Q: The target is a nuclear transport factor 2 family protein from Alphaproteobacteria, possibly a single domain of it: MLAIETLKRALEGRDNRALSEFYADDATLIVMSKDSPPRSPRTISGRTAISAYYDEVCRRDMKHELVAGVADDSHLAFTEACAYPDGTRVFCSAMAELLEGKIKRQTNVQVWDA

The starting design is an 80-residue minibinder: MKKKKLIELIQYEAELYQDLDEIKDEDLKKAFKAFAKLAAAFVDELYAQADKMSEEDLDEIAEATLEAHQKFYEDLKKKQ

Folding the sequences together gives this model.
Amino acid sequence: MLAIETLKRALEGRDNRALSEFYADDATLIVMSKDSPPRSPRTISGRTAISAYYDEVCRRDMKHELVAGVADDSHLAFTEACAYPDGTRVFCSAMAELLEGKIKRQTNVQVWDA
Amino acid sequence: MKKKKLIELIQYEAELYQDLDEIKDEDLKKAFKAFAKLAAAFVDELYAQADKMSEEDLDEIAEATLEAHQKFYEDLKKKQ
């Protein structure tokens, strides 16, 4: 069972290994952002690719805050606020389906400081 | 009209709060309240950045947000 507090610690600690362990082997992560808008989203298939994505994200010099989250045995939603040292901010809405306590499919939509 | 999709998203967010009183299962009600709160926080941030975004980016992000939030809410509601 996925616990929001455990997710919060992994996100805010930039713990890429812990983050990748939330995902099923065949999970799909879809990221919609300024660089990958909804018409051409970044689709990351499989835990190995998702782990590489989190390696990339966790290398960034930015602070992460899990602002709010809700989970049950088959659903997870959370919002994350991120800030760079120069004050640039990114805010993310993540919606996920869980299977056997792991994230099977997750969609992230971001809004950013222009 | 600029911000059309954002306005639809804000209206949807307001409707979520109206549904909460009709939920009888307390654990499910807690989950819906938590979802409504996180959805509102994201929509507030999108609204704050809207004037800095192109119309195309705003429409696409707002529509993608609406679709994701609606799907999650409806899936959660089916557990009722």

Where do they meet?

A: Binder helices 2 and 3 lie across the target's strands, a largely nonpolar surface that includes V70, A77, F91, M95, V109 and V111. Helix 3 also reaches target loops around P38, R39 and D72. All structures and binding outcomes here come from computation, not experiment.

Q: Would H69->F likely compromise the binder's hold on the target?

A: Unlikely; the predicted hold stays about the same. H69, on helix 3, hydrogen-bonds to target S93 and rests against M95. Phenylalanine touches both but cannot make that bond, so the bond may be dispensable or offset by packing. The starting design remains the running best.

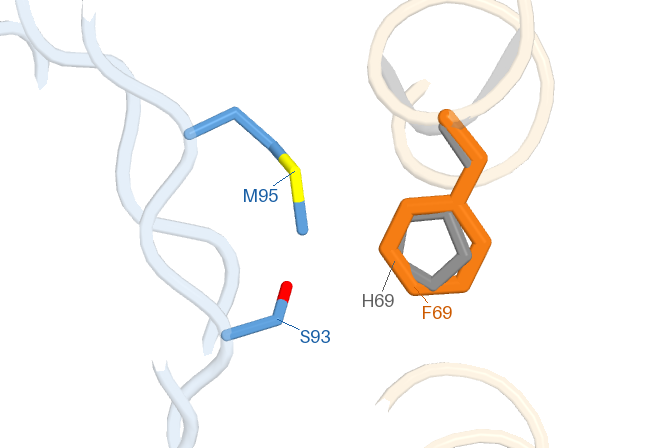
H69->F beside target S93 and M95, with the old side chain gray, the new one orange and target residues blue. Throughout, dashed lines are the polar contacts of just the one model drawn; a bond that most other predictions lack is treated as absent in the text.

Q: Is the F42->R variant predicted to give tighter binding, and so worth synthesizing?

A: No, it is predicted to bind far worse. F42, on helix 2, sits against target F91, C92, S93 and V109 through V111. With arginine, no reliable complex emerges, plausibly because a charge is costly to bury in this mostly nonpolar patch.

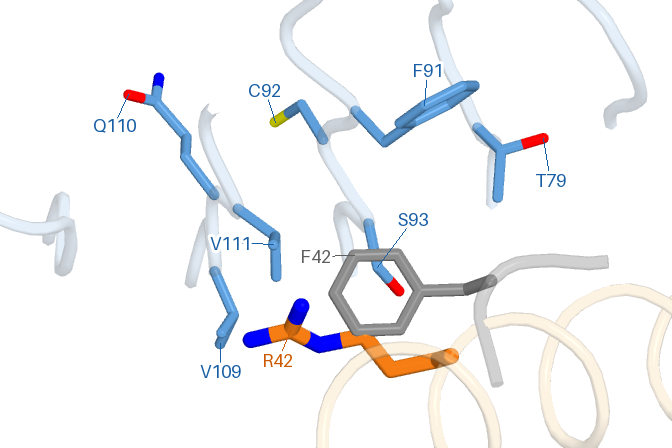
F42->R among target F91, S93, V109 and V111.

Q: Could K79->R give the binder a tighter predicted hold?

A: No, the predicted hold is looser. K79, at the end of helix 3, lies against target H75, forms salt bridges with D72 and D73, and hydrogen-bonds to S74. Arginine keeps only the D72 bridge. The charge is the same, so its broader tip may suit this loop less well.

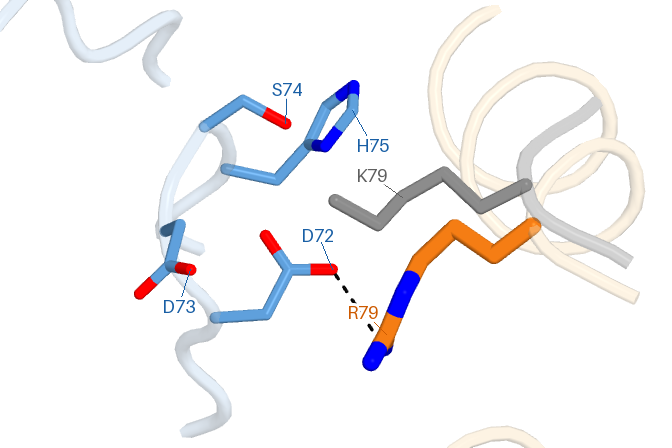
K79->R near target D72, D73, S74 and H75.

Q: Does F72->L bring about stronger predicted binding than that of the running best?

A: No, predicted binding weakens sharply. The binder's F72, on helix 3, covers target V70, H75, L76, A77 and M95. The leucine variant cannot be placed with confidence. Leucine is hydrophobic too, which suggests that the ring's size and flat face matter.

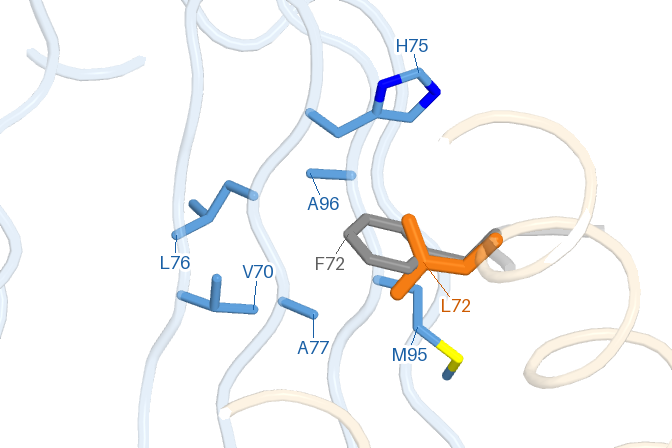
F72->L by target V70, H75, L76, A77 and M95.

Q: Is this binder improved by I61->W?

A: It appears so, by a large predicted margin. I61, on helix 3, touches target P38, V109 and W112. Tryptophan keeps these and adds M32, S33, P37 and Q110, probably filling room between loop and strands that isoleucine leaves empty. Elsewhere, binder F35 gains target A77 and binder A68 gains M95, while binder E45 loses its salt bridge to R89. This variant becomes the running best.

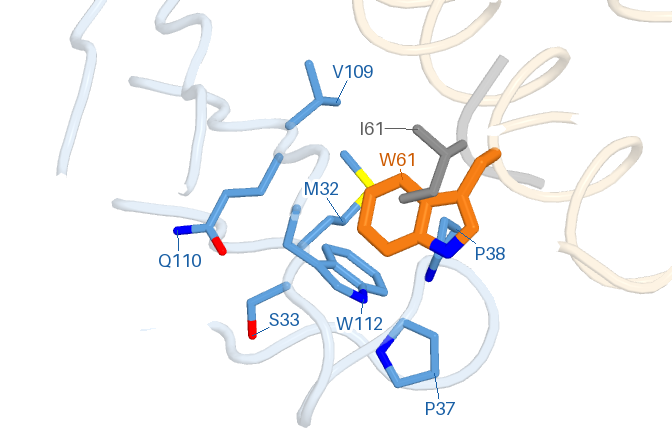
I61->W amid target M32, P37, P38, V109 and W112.

Q: Characterise the binding outcome of L38->F.

A: Severely impaired binding is predicted. The binder's L38, on helix 2, sits on target A77 and T79. Phenylalanine also reaches F78 and S93, but binder F35 loses target M95, Q49 loses V111 and W61 loses Q110. The ring may be too bulky here, nudging other side chains out of place.

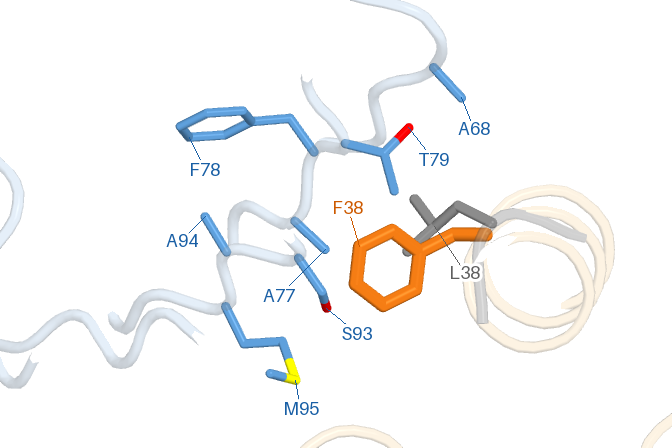
L38->F over target A77, F78, T79 and S93.

Q: Would W61->Y likely compromise the hold?

A: Yes, it is predicted to compromise it badly. Tyrosine keeps target S33, P37, P38 and W112 and adds a hydrogen bond to the S33 backbone, but gives up M32, V109 and Q110. Binder E60 also loses its bond to the R39 backbone. The smaller ring seems unable to span loop and strands as tryptophan does.

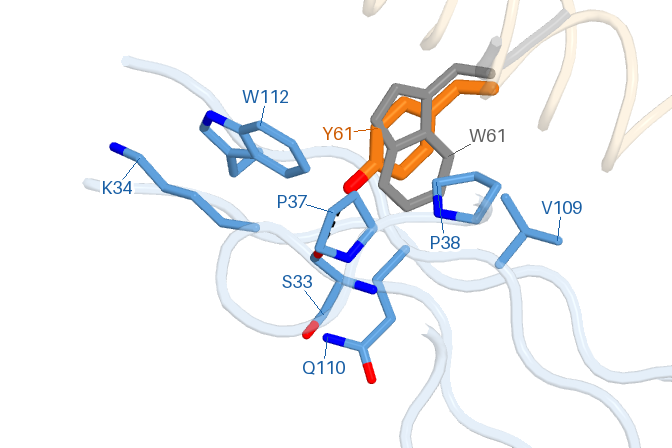
W61->Y near target S33, P37, P38 and W112.

Q: Is E45->Q worth synthesizing, judging by its predicted binding?

A: No, it is expected to bind much worse. E45, on helix 2, leans on target F91. Glutamine keeps that and adds V111, while binder Q49 loses W112 and W61 loses Q110. The negative charge may matter, but E45 has no salt bridge in the running best, and these small shifts do not explain so large a drop.

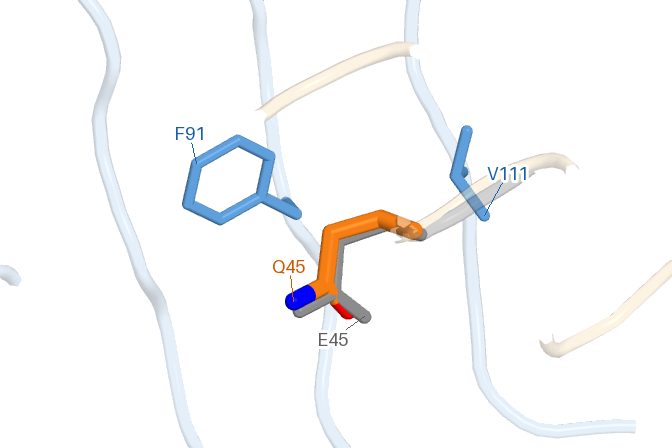
E45->Q beside target F91 and V111.

Q: Could K79->R tighten the predicted hold now that W61 is in place?

A: No, the modelled hold is far looser. Lysine and arginine both form a salt bridge to target D72 and touch H75, so the contacts leave this loss unexplained. Lysine is favored with either residue at position 61.

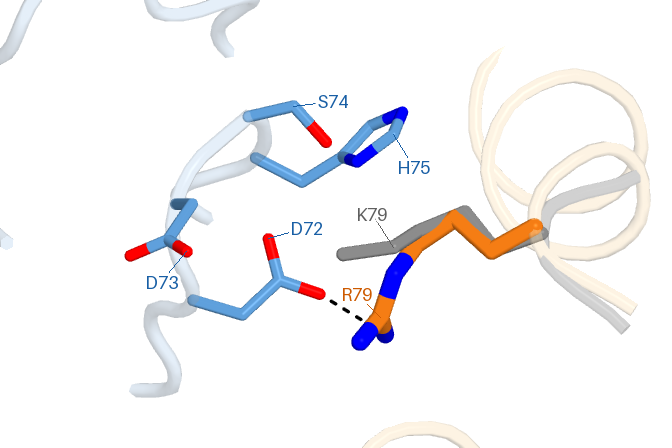
K79->R by target D72 and H75.

Q: Does A68->W bring about stronger computed binding than that of the running best?

A: No, computed binding weakens greatly. The binder's A68, on helix 3, lies against target M95, and with tryptophan no dependable pose is found. The helix probably runs too close to the strands here to admit a large ring.

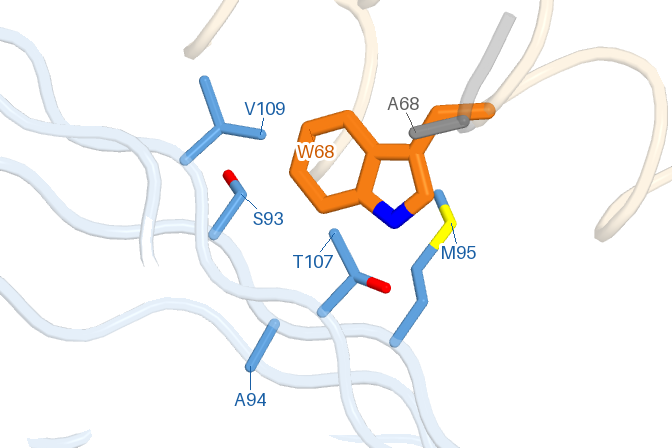
A68->W near target S93, M95 and V109.

Q: Is the binder improved by A64->G?

A: It appears not; predicted binding worsens. The methyl group of A64, on helix 3, meets target P38, which glycine only grazes. Binder E63 gains a salt bridge to R39, but E60 loses its own, K71 loses its bridge to E97 and W61 loses V109. Reduced packing and a more flexible helix could both contribute.

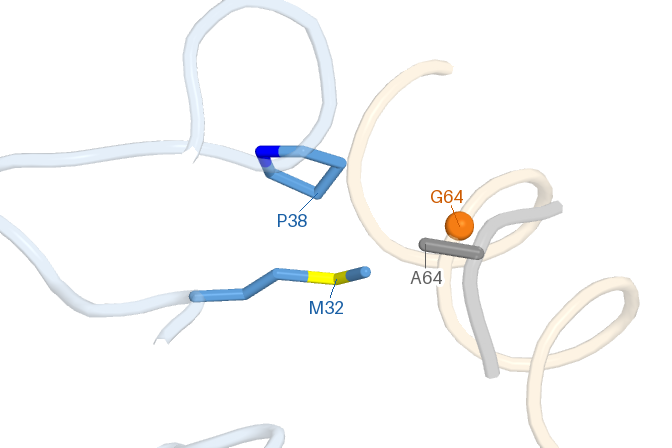
A64->G next to target M32 and P38.

Q: Characterise the binding outcome of E60->Y.

A: Greatly impaired binding is expected. E60, on helix 3, lies along target P38 and R39, pairing with the arginine's charge and hydrogen-bonding to its backbone. The tyrosine variant has no trustworthy pose, perhaps because a neutral ring cannot replace that polar anchor.

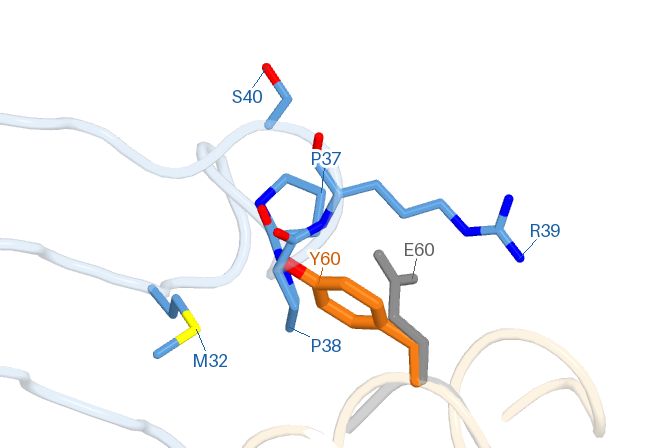
E60->Y laid onto the earlier design's pose, near target P38 and R39.

Q: Would F72->D likely compromise the hold?

A: Yes, severely, according to the prediction. The binder's F72 now rests on target H75, L76, A77 and M95, and aspartate yields no convincing complex. It is small and charged on a largely nonpolar surface. Together with the leucine trial, this points to a need for a large hydrophobic ring.

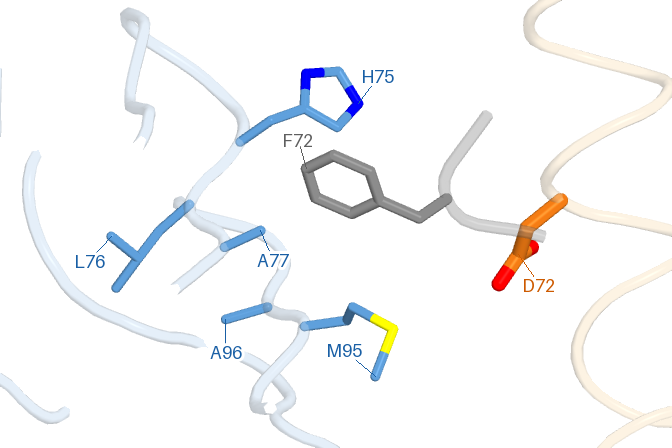
F72->D laid onto the earlier design's pose, by target H75, L76, A77 and M95.

Q: Is A31->F expected to bind more tightly, and so worth synthesizing?

A: Yes, it is likely worth it, as predicted binding improves. A31, on helix 2, only brushes target V70. Phenylalanine lies against V70, A71, D72 and H75, although binder K79 loses its contact with H75. The ring probably covers open surface that alanine cannot reach. The running best now carries I61->W/A31->F.

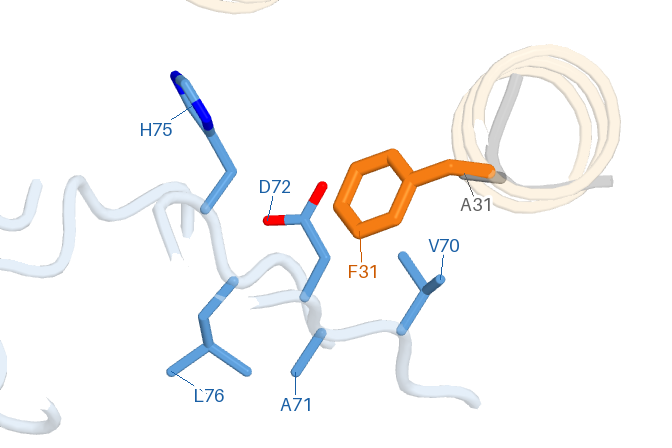
A31->F against target V70, A71, D72 and H75.

Q: Could H69->Y give the binder a tighter modelled hold?

A: No, the predicted hold stays similar. H69 now touches only target M95. Tyrosine keeps that and adds packing and a hydrogen bond at S93, while binder F35 and A68 lose M95. As with phenylalanine, the position seems to tolerate another ring without benefit, so histidine stays.

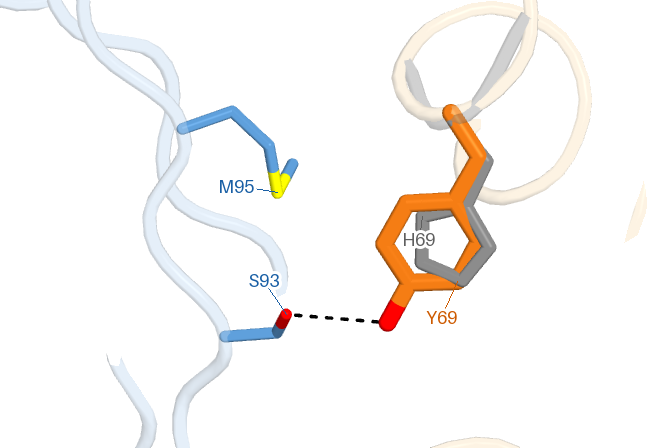
H69->Y beside target S93 and M95.

Q: With F31 present, does E60->Y bring about stronger predicted binding than that of the running best?

A: No, predicted binding weakens substantially. Tyrosine still lies against target P38 and R39, but the salt bridge and backbone hydrogen bond are gone. Binder Q49 also loses W112 and its bond to the A114 backbone. Packing alone appears insufficient at position 60.

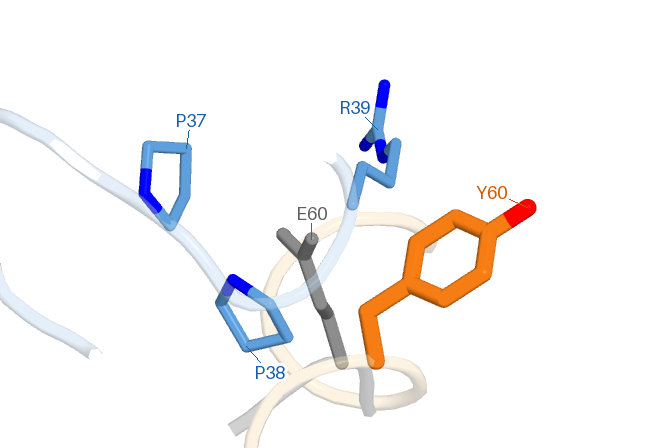
E60->Y near target P37, P38 and R39.

Q: Which design is best overall?

A: The one carrying I61->W/A31->F, which has a confidently modelled interface and is predicted to bind far better than the start: MKKKKLIELIQYEAELYQDLDEIKDEDLKKFFKAFAKLAAAFVDELYAQADKMSEEDLDEWAEATLEAHQKFYEDLKKKQ

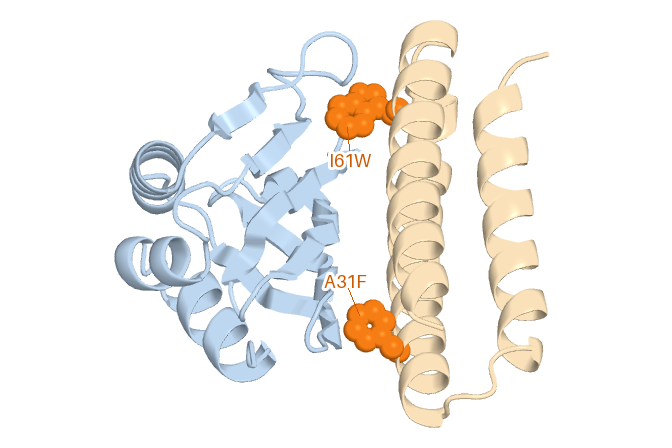
The final complex, with the target pale blue, the binder pale orange and the side chains that differ from the start as orange spheres.

Q: What does this target want from a binder?

A: The predictions favor large rings at particular binder positions: F42 over target F91, V109 and V111, F72 over A77 and M95, W61 between the P37/P38 loop and the strands, and F31 beside V70 and H75. Where space seems tight, they favor leucine at binder position 38 and alanine at 68, with alanine also preferred to glycine at 64. Among charged residues, they favor E60 facing target R39, K79 facing D72, and E45, though the reason for E45 is unclear. Binder position 69 accepts histidine, phenylalanine or tyrosine about equally.

They disfavor charge in place of F42 or F72, smaller side chains at 61 or 72, added bulk at 38 or 68, and tyrosine at 60. Even conservative mutations such as E45->Q and K79->R are costly in these models, and an extra contact or hydrogen bond does not by itself mean better predicted binding.